Target, a winged helix-turn-helix domain-containing protein from Eubacteriales: MRKKTIDTIPVLSESMKTILSSFSKSRSLPASLVKRSKIILLSSQGFSNQIVATKIGLHYNHVATWRNRFLQALPSLRDIESGTPDKLEEEIRLLLSDRKRSGASPTFTPEQIIRIIDLACKNPCDFGYEASHWSLSLLVTEIKKQGIADRISEKSVSRFLKMR

Starting nanobody: QLQLVESGGGLVQPGGSLRLSCEASGFTVRTSNMAWYRQAPGKQRELVAFIYDDGEPLYADSVKGRFTISRDNAKNTVYLQMNSLRPEDTAIYYCAKVEFRGGKLQPGYWGKGTPVTVSS

This is the structural model for those sequences.
């Protein structure tokens, strides 16, 4: 029997659950926001991306995208909840909207990301490698060597370059 | 068949503004990652502004708040609005289509560049 891949579970506070539940039942909010709220709620119950996609009627890549965006924003949302809890609902609404996303990766700044993109656009030979093109592993090595980030995964680099 | 044609460069005084244009042909800007690079004499090319295919922009700290990347999908054109220009912004500015594929990462296609000089 094949071992199931378990997707990371977003651990939600009671306030976050209340807000997302309200969004998921709304008749006045955009349908996309309602669906994305359902993605997060179902994900928090331990369902895989594929099962969530089936339940909602979306492609599993779409589910994975929104699950990951929410996971990355969780530390910021927890800070908001502890400091300015009356703003939590609006921040979750903005995070799940089609507008320019405000969800931050607490690990990487925009400057780090643009430096990673810039590095990826240069030749590896300029940095002493014999390769004609970057691999994700070479990029991670050079990102650390240049001091852009102390720790970074190949998955994070792939995400910043929007590799699929 | 890919072409990128930059324009709008020139001589400007410190504190001035310029708008660079990059007209693309042979591909669609709306679904592409696009970038503005610059290269000052004796320096390596530097990425200063980037726009993802979904329209999300990123900026180098050296230009953040002064430069704005945008696109006009109907004209298949990318813009760089440069405000509050400084002498250190003097460079040849290049538009690029950026493509990342599988296990090979490389910038796509480059324009010929448009020179910008910021001087008293």
């Amino acid at each position: 029997m094949r071992k199931k891949t378990i997707d990371t579970i977003p651990v939600l506070s009671e306030s976050m659950k209340t807000i997302l539940s309200s969004f998921s039942k709304s008749r006045s909010l955009p349908a996309s926001l309602v669906k994305r709220s359902k993605i997060i709620l179902l994900s928090s119950q331990g369902f895989s991306n594929q099962i969530v996609a089936t339940k909602i009627g979306l492609h599993y890549n779409h589910v994975a995208t929104w699950r990951n965006r929410f996971l990355q924003a969780l530390p910021s949302l927890r800070d908001i909840e502890s400091g300015t809890p009356d703003k939590l609902e609006e921040e979750i609404r903005l995070l799940l909207s089609d507008r320019k996303r405000s969800g931050a990766s607490p690990t990487f700044t925009p400057e780090q990301i643009i430096r990673i993109i810039d590095l990826a656009c240069k030749n590896p030979c300029d940095f002493g490698y014999e390769a004609s093109h970057w691999s994700l592993s070479l990029l991670v090595t050079e990102i650390k060597k240049q001091g852009i980030a102390d720790r970074i995964s190949e998955k994070s680099v792939s995400r910043f370059l929007k590799m699929r | 068949q890919l072409q990128l044609v930059e324009s709008g460069g020139g001589l400007v005084q410190p504190g001035g503004s310029l708008r660079l244009s990059c007209e693309a042909s042979g591909f669609t800007v709306r679904t592409s990652n696009m970038a503005w690079y610059r290269q000052a004499p004796g320096k390596q090319r530097e990425l200063v502004a980037f726009i993802y295919d979904d329209g999300e922009p990123l900026y180098a700290d050296s230009v953040k708040g002064r430069f704005t990347i945008s696109r006009d999908n109907a004209k298949n054109t990318v813009y760089l609005q440069m405000n509050s220009l400084r002498p250190e912004d003097t460079a040849i500015y290049y538009c690029a289509k950026v493509e990342f594929r599988g296990g090979k990462l490389q910038p796509g296609y480059w324009g010929k560049g448009t020179p910008v000089t910021v001087s008293s």

The site comprises a helical stretch of the target from P110 to C121, a loop bearing H133 and W134, and the C-terminal residues F160 to R164. The nanobody meets it with CDR2, CDR3 and several framework residues. Numbering is sequential along each chain and follows no antibody scheme. All structures and effects on binding are computed, not measured. Each candidate is made from, and compared with, the best design so far, called the parent.

The first candidate carries L105D and Q106V in CDR3, where L105 rests against target W134 and M163 and Q106 grazes target A120. Predicted affinity decreases sharply, and no reliable binding pose emerges. A carboxylate is probably costly in this nonpolar patch, although the two changes cannot be separated.

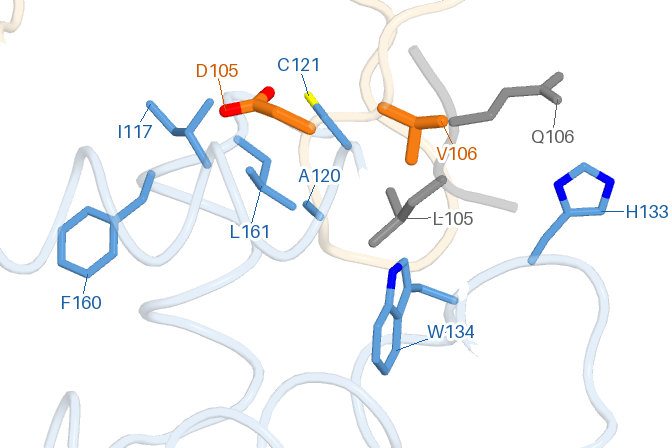
L105D and Q106V overlaid on the parent's pose near target A120 and W134, with old side chains gray, new ones orange and target residues blue. Throughout, dashed lines are the polar contacts of just the one model drawn; some don't hold up in repeat predictions, and the text doesn't count them.

The next candidate pairs K104R with L105A. Binder K104 only brushes target H133, while L105 lies against target W134 and M163. The predicted effect is positive, and this candidate becomes the parent. The pose shifts: R104 hydrogen-bonds to target H133 and packs against it and W134, while A105 sits on target A120 and C121. The smaller residue may let CDR3 settle closer to the helix, but either change could contribute.

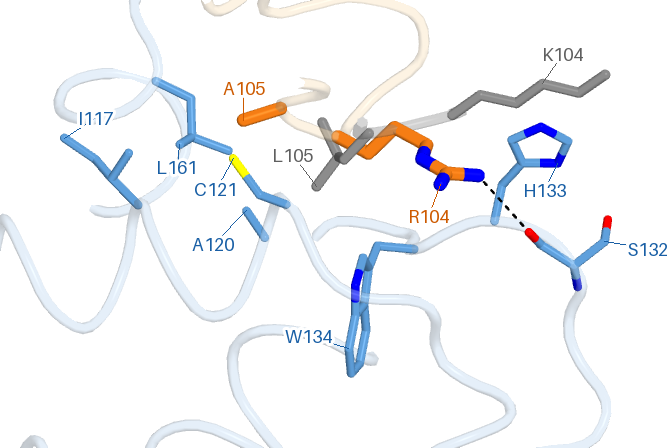
K104R and L105A near target A120, C121, H133 and W134, with the old binder overlaid on the new pose.

R104T replaces the arginine that engages target H133 and W134. Predicted affinity is essentially unchanged, and the parent stays. T104 keeps only the W134 contact, which suggests that the hydrogen bond to H133 adds little.

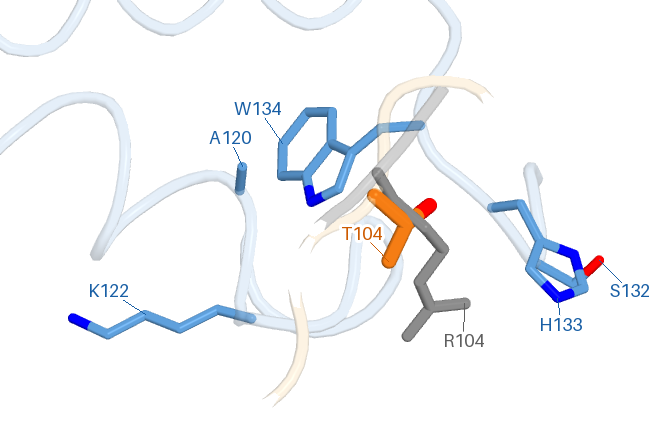
R104T beside target H133 and W134.

Y52A and R104P alter two loops at once. In CDR2, Y52 hydrogen-bonds to the backbone of target F160; in CDR3, R104 contacts target H133 and W134. The pair is predicted to diminish binding greatly, and the nanobody cannot be placed with confidence. Alanine cannot supply the tyrosine's hydrogen bond, and proline may distort CDR3, so either could be responsible.

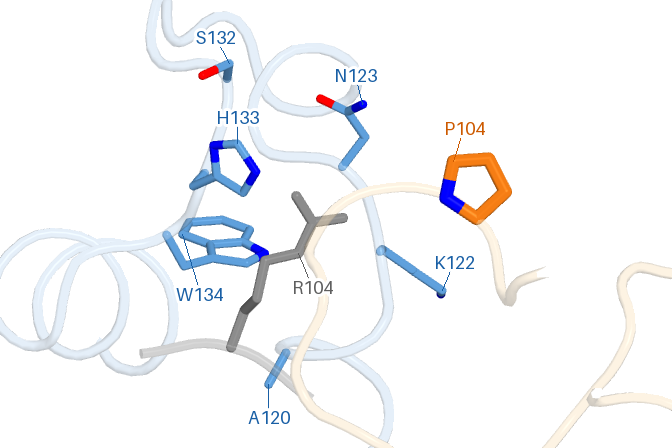
R104P overlaid on the parent's pose near target H133 and W134.

F50R and D54I both lie in CDR2. F50 packs against target I114 and I117, whereas D54, salt-bridged to target K162 in the starting design, has no steady partner in this parent. Predicted affinity decreases. The nanobody adopts a different pose, with R50 grazing target Q72 and I54 against target T8 and L71. A charged arginine plausibly suits the two isoleucines poorly, though its effect is not isolated.

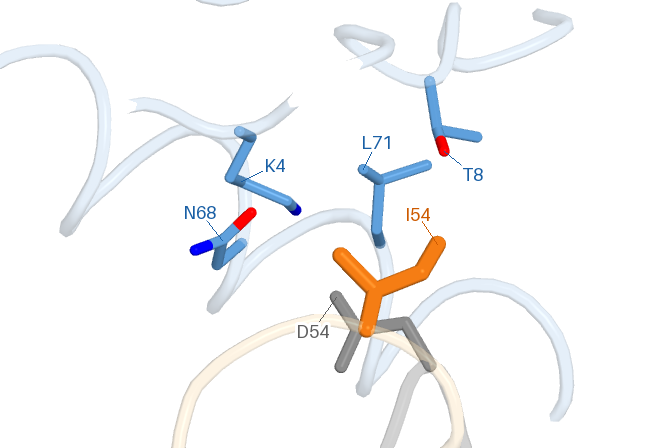
D54I near target T8 and L71, with the old binder overlaid on the new pose.

Another candidate combines Y59H in CDR2 with G103N in CDR3. Y59 lightly touches target P110, E111 and I114, and G103 skims target W134, L139, L161 and M163. The predicted effect is neutral, and neither change is kept. H59 remains just as peripheral, while N103 packs against target L136 and hydrogen-bonds to target S158. These added contacts bring no evident net benefit.

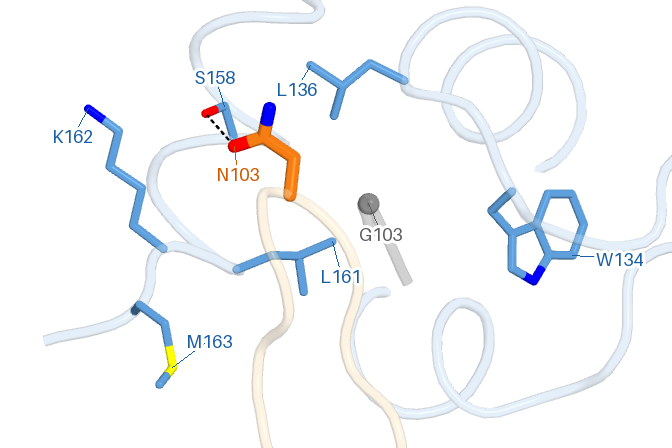
G103N near target W134, L136 and S158.

D53P comes next, together with A105L. In CDR2, D53 makes no steady target contact, and in CDR3, A105 sits on target A120 and C121. Predicted affinity falls steeply, leaving no dependable pose. Leucine fitted the starting design but may be too large for the shifted arrangement; proline could also reshape CDR2. This candidate alone cannot distinguish the two explanations.

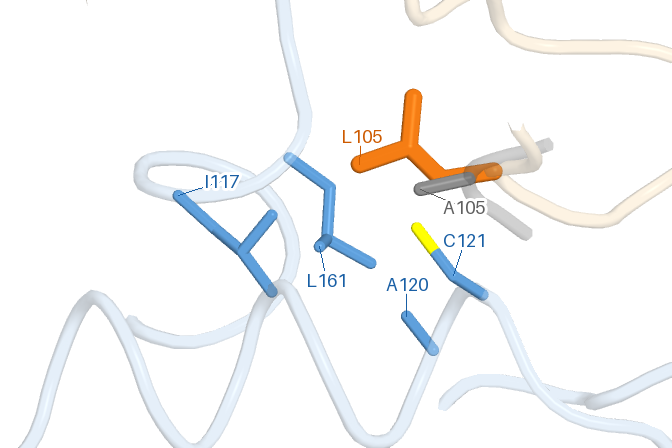
A105L near target I117, A120, C121 and L161.

Y52E and P107E replace the tyrosine bonded to the backbone of target F160 and the CDR3 proline lying against target C121. The predicted effect is strongly negative, and no convincing complex is modelled. Glutamate cannot donate a hydrogen bond as tyrosine does, and burying a charge at either position is probably unfavorable.

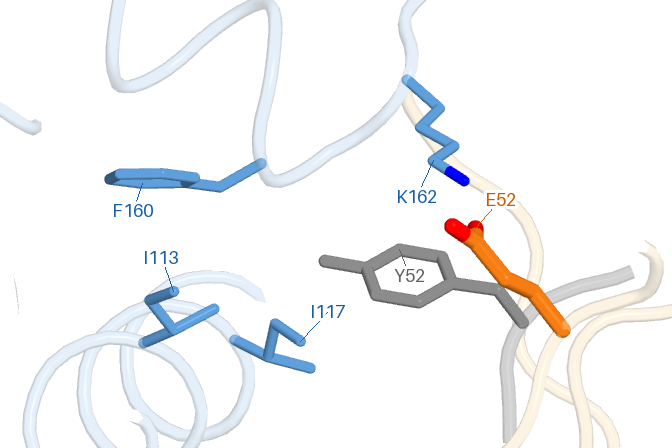
Y52E overlaid on the parent's pose near target I117, F160 and K162.

D53L and D54L exchange two CDR2 aspartates, neither in steady contact with the target, for leucines. Together they are predicted to diminish binding severely, and the pose becomes uncertain. Lost contacts do not explain this. The aspartates may support the loop's shape, or their charge may complement target K162 and R164 nearby.

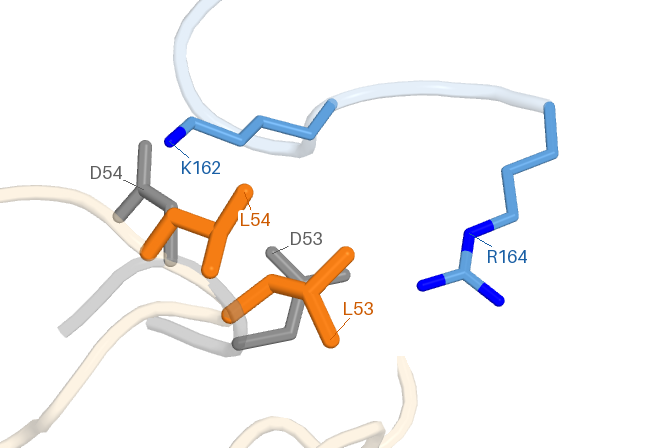
D53L and D54L overlaid on the parent's pose near target K162 and R164.

F50I with Y52E removes two aromatic rings from CDR2: F50, which covers target I114 and I117, and Y52, which bonds to the backbone of target F160. Predicted affinity decreases. The nanobody moves to another surface, where I50 meets target H59 and E52 hydrogen-bonds to target H62. The move suggests that one or both aromatic residues help hold it at the original site.

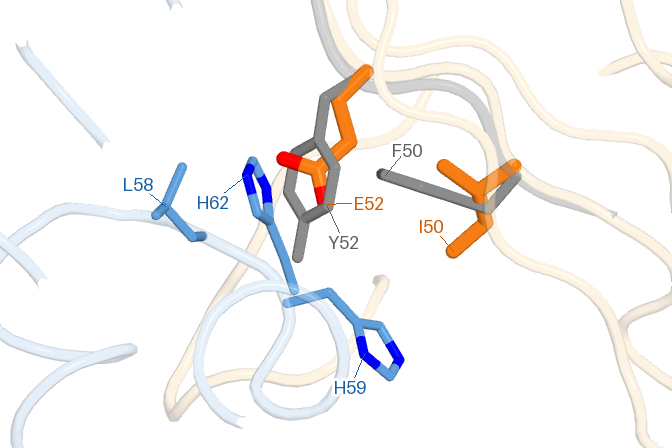
F50I and Y52E near target H59 and H62, with the old binder overlaid on the new pose.

V98I and P107V change two CDR3 residues facing target C121, which V98 now only grazes and P107 packs against. Predicted affinity increases substantially, and both changes enter the parent. I98 and V107 each pack against C121. Isoleucine's extra carbon may close a gap around this fairly nonpolar cysteine, while valine may relax the backbone and preserve a hydrophobic contact. Their separate contributions are unknown.

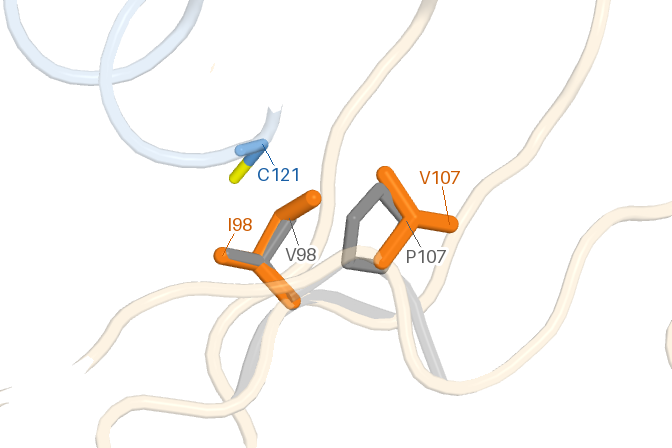
V98I and P107V around target C121, with the old binder overlaid on the new pose.

D53P is now made alone, at a position still lacking a steady target partner. It is predicted to boost binding and is carried forward. P53 packs against target R164, binder D54 gains packing and a backbone-to-backbone hydrogen bond with that arginine, and binder E56 forms a salt bridge to it. Two hydrogen bonds are lost, from the backbone of binder D61 to target E111 and from binder R104 to target H133. Proline probably holds CDR2 in a shape that receives the target's C-terminus. The result also points toward A105L as the liability in their earlier pairing, although the parent differs.

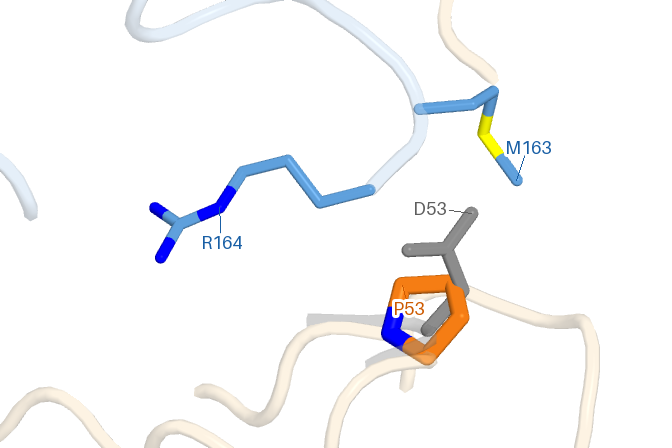
D53P near target M163 and R164, with the old binder overlaid on the new pose.

E56T replaces the CDR2 glutamate salt-bridged to target R164. Predicted affinity holds about level, and the parent retains E56. T56 hydrogen-bonds to the same arginine and packs against it, so a neutral polar contact appears able to stand in for the charge pair.

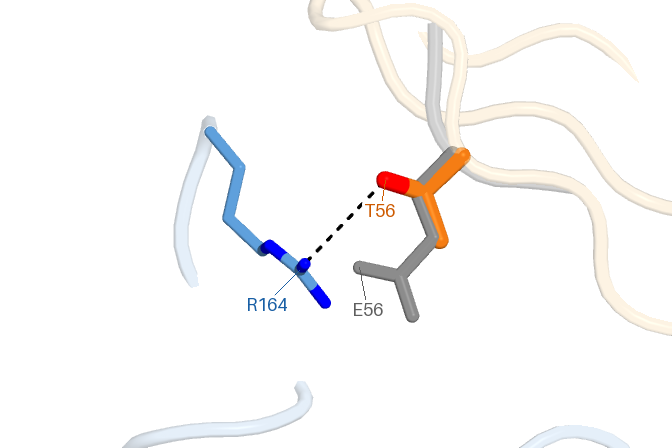
E56T beside target R164.

E56T is then combined with A105L, in a parent where E56 pairs with target R164 and A105 rests on target A120. The predicted effect is large and negative. L105 contacts target I117, A120, C121 and L161, and binder P53 gains target M163, but T56 scarcely reaches R164. Binder F100 also loses its packing against target I117 and M163, and binder V107 loses target C121. Because E56T alone is neutral, leucine is the likely cause: its bulk seems to win contacts by displacing its CDR3 neighbors.

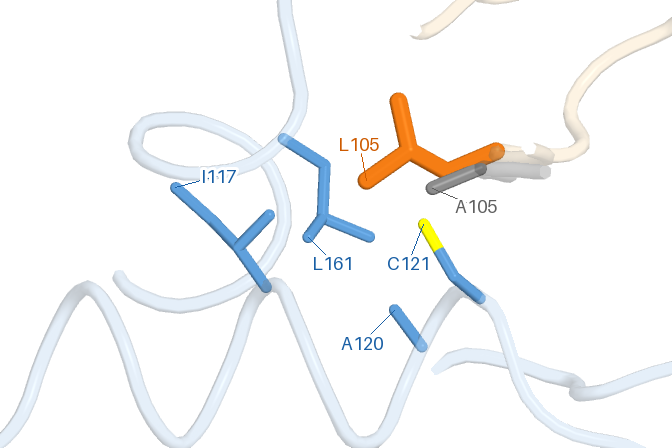
A105L among target I117, A120, C121 and L161.

R104L puts a nonpolar side chain where the CDR3 arginine leans on target H133. Predicted binding is much the same, so the parent stands. L104 packs against target W134 instead, and binder F100 loses its contact with target M163. As with threonine, the position appears to need neither positive charge nor a particular partner on this loop.

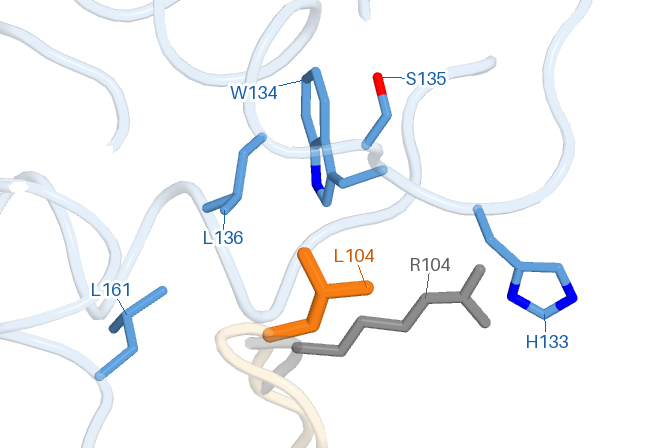
R104L near target H133 and W134.

The best design overall carries D53P, V98I, K104R, L105A and P107V. Its predicted affinity is far higher than that of the starting nanobody, and its interface is modelled with confidence.

Final sequence: QLQLVESGGGLVQPGGSLRLSCEASGFTVRTSNMAWYRQAPGKQRELVAFIYPDGEPLYADSVKGRFTISRDNAKNTVYLQMNSLRPEDTAIYYCAKIEFRGGRAQVGYWGKGTPVTVSS

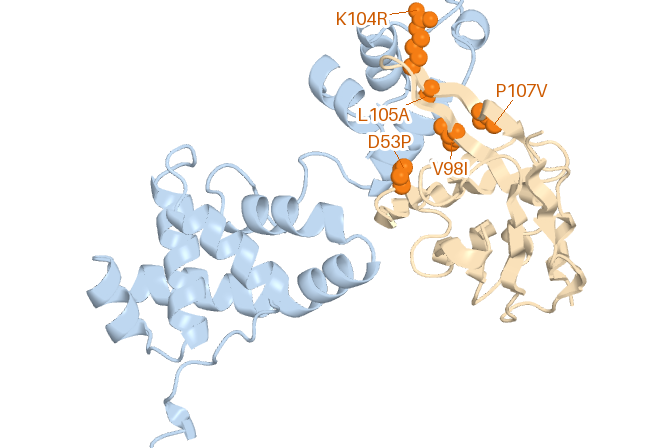
The final complex, with the target pale blue, the binder pale orange and side chains that differ from the start as orange spheres.

The predictions favor a binder that covers the target's helix with nonpolar side chains. Binder L47, F50 and L58 together cover target P110, I113, I114 and I117, while binder F100 spans target I117 and L161 to M163; for L47, L58 and F100, the evidence is modelled contacts alone. Around target A120 and C121, the preferred combination is branched hydrophobic residues at binder positions 98 and 107 with a small alanine at 105. Toward the target's C-terminus, the predictions favor keeping binder Y52 for its hydrogen bond to the F160 backbone, and meeting R164 with proline at 53, aspartate at 54 and glutamate or threonine at 56. Binder position 104 is permissive, accepting arginine, threonine or leucine.

The clearest thing to avoid is bulk at binder position 105 once the surrounding loop is closely packed. On the evidence of paired changes only, the predictions also disfavor charge at 50, 52, 105 or 107, loss of Y52, proline at 104 and hydrophobic replacements for D54.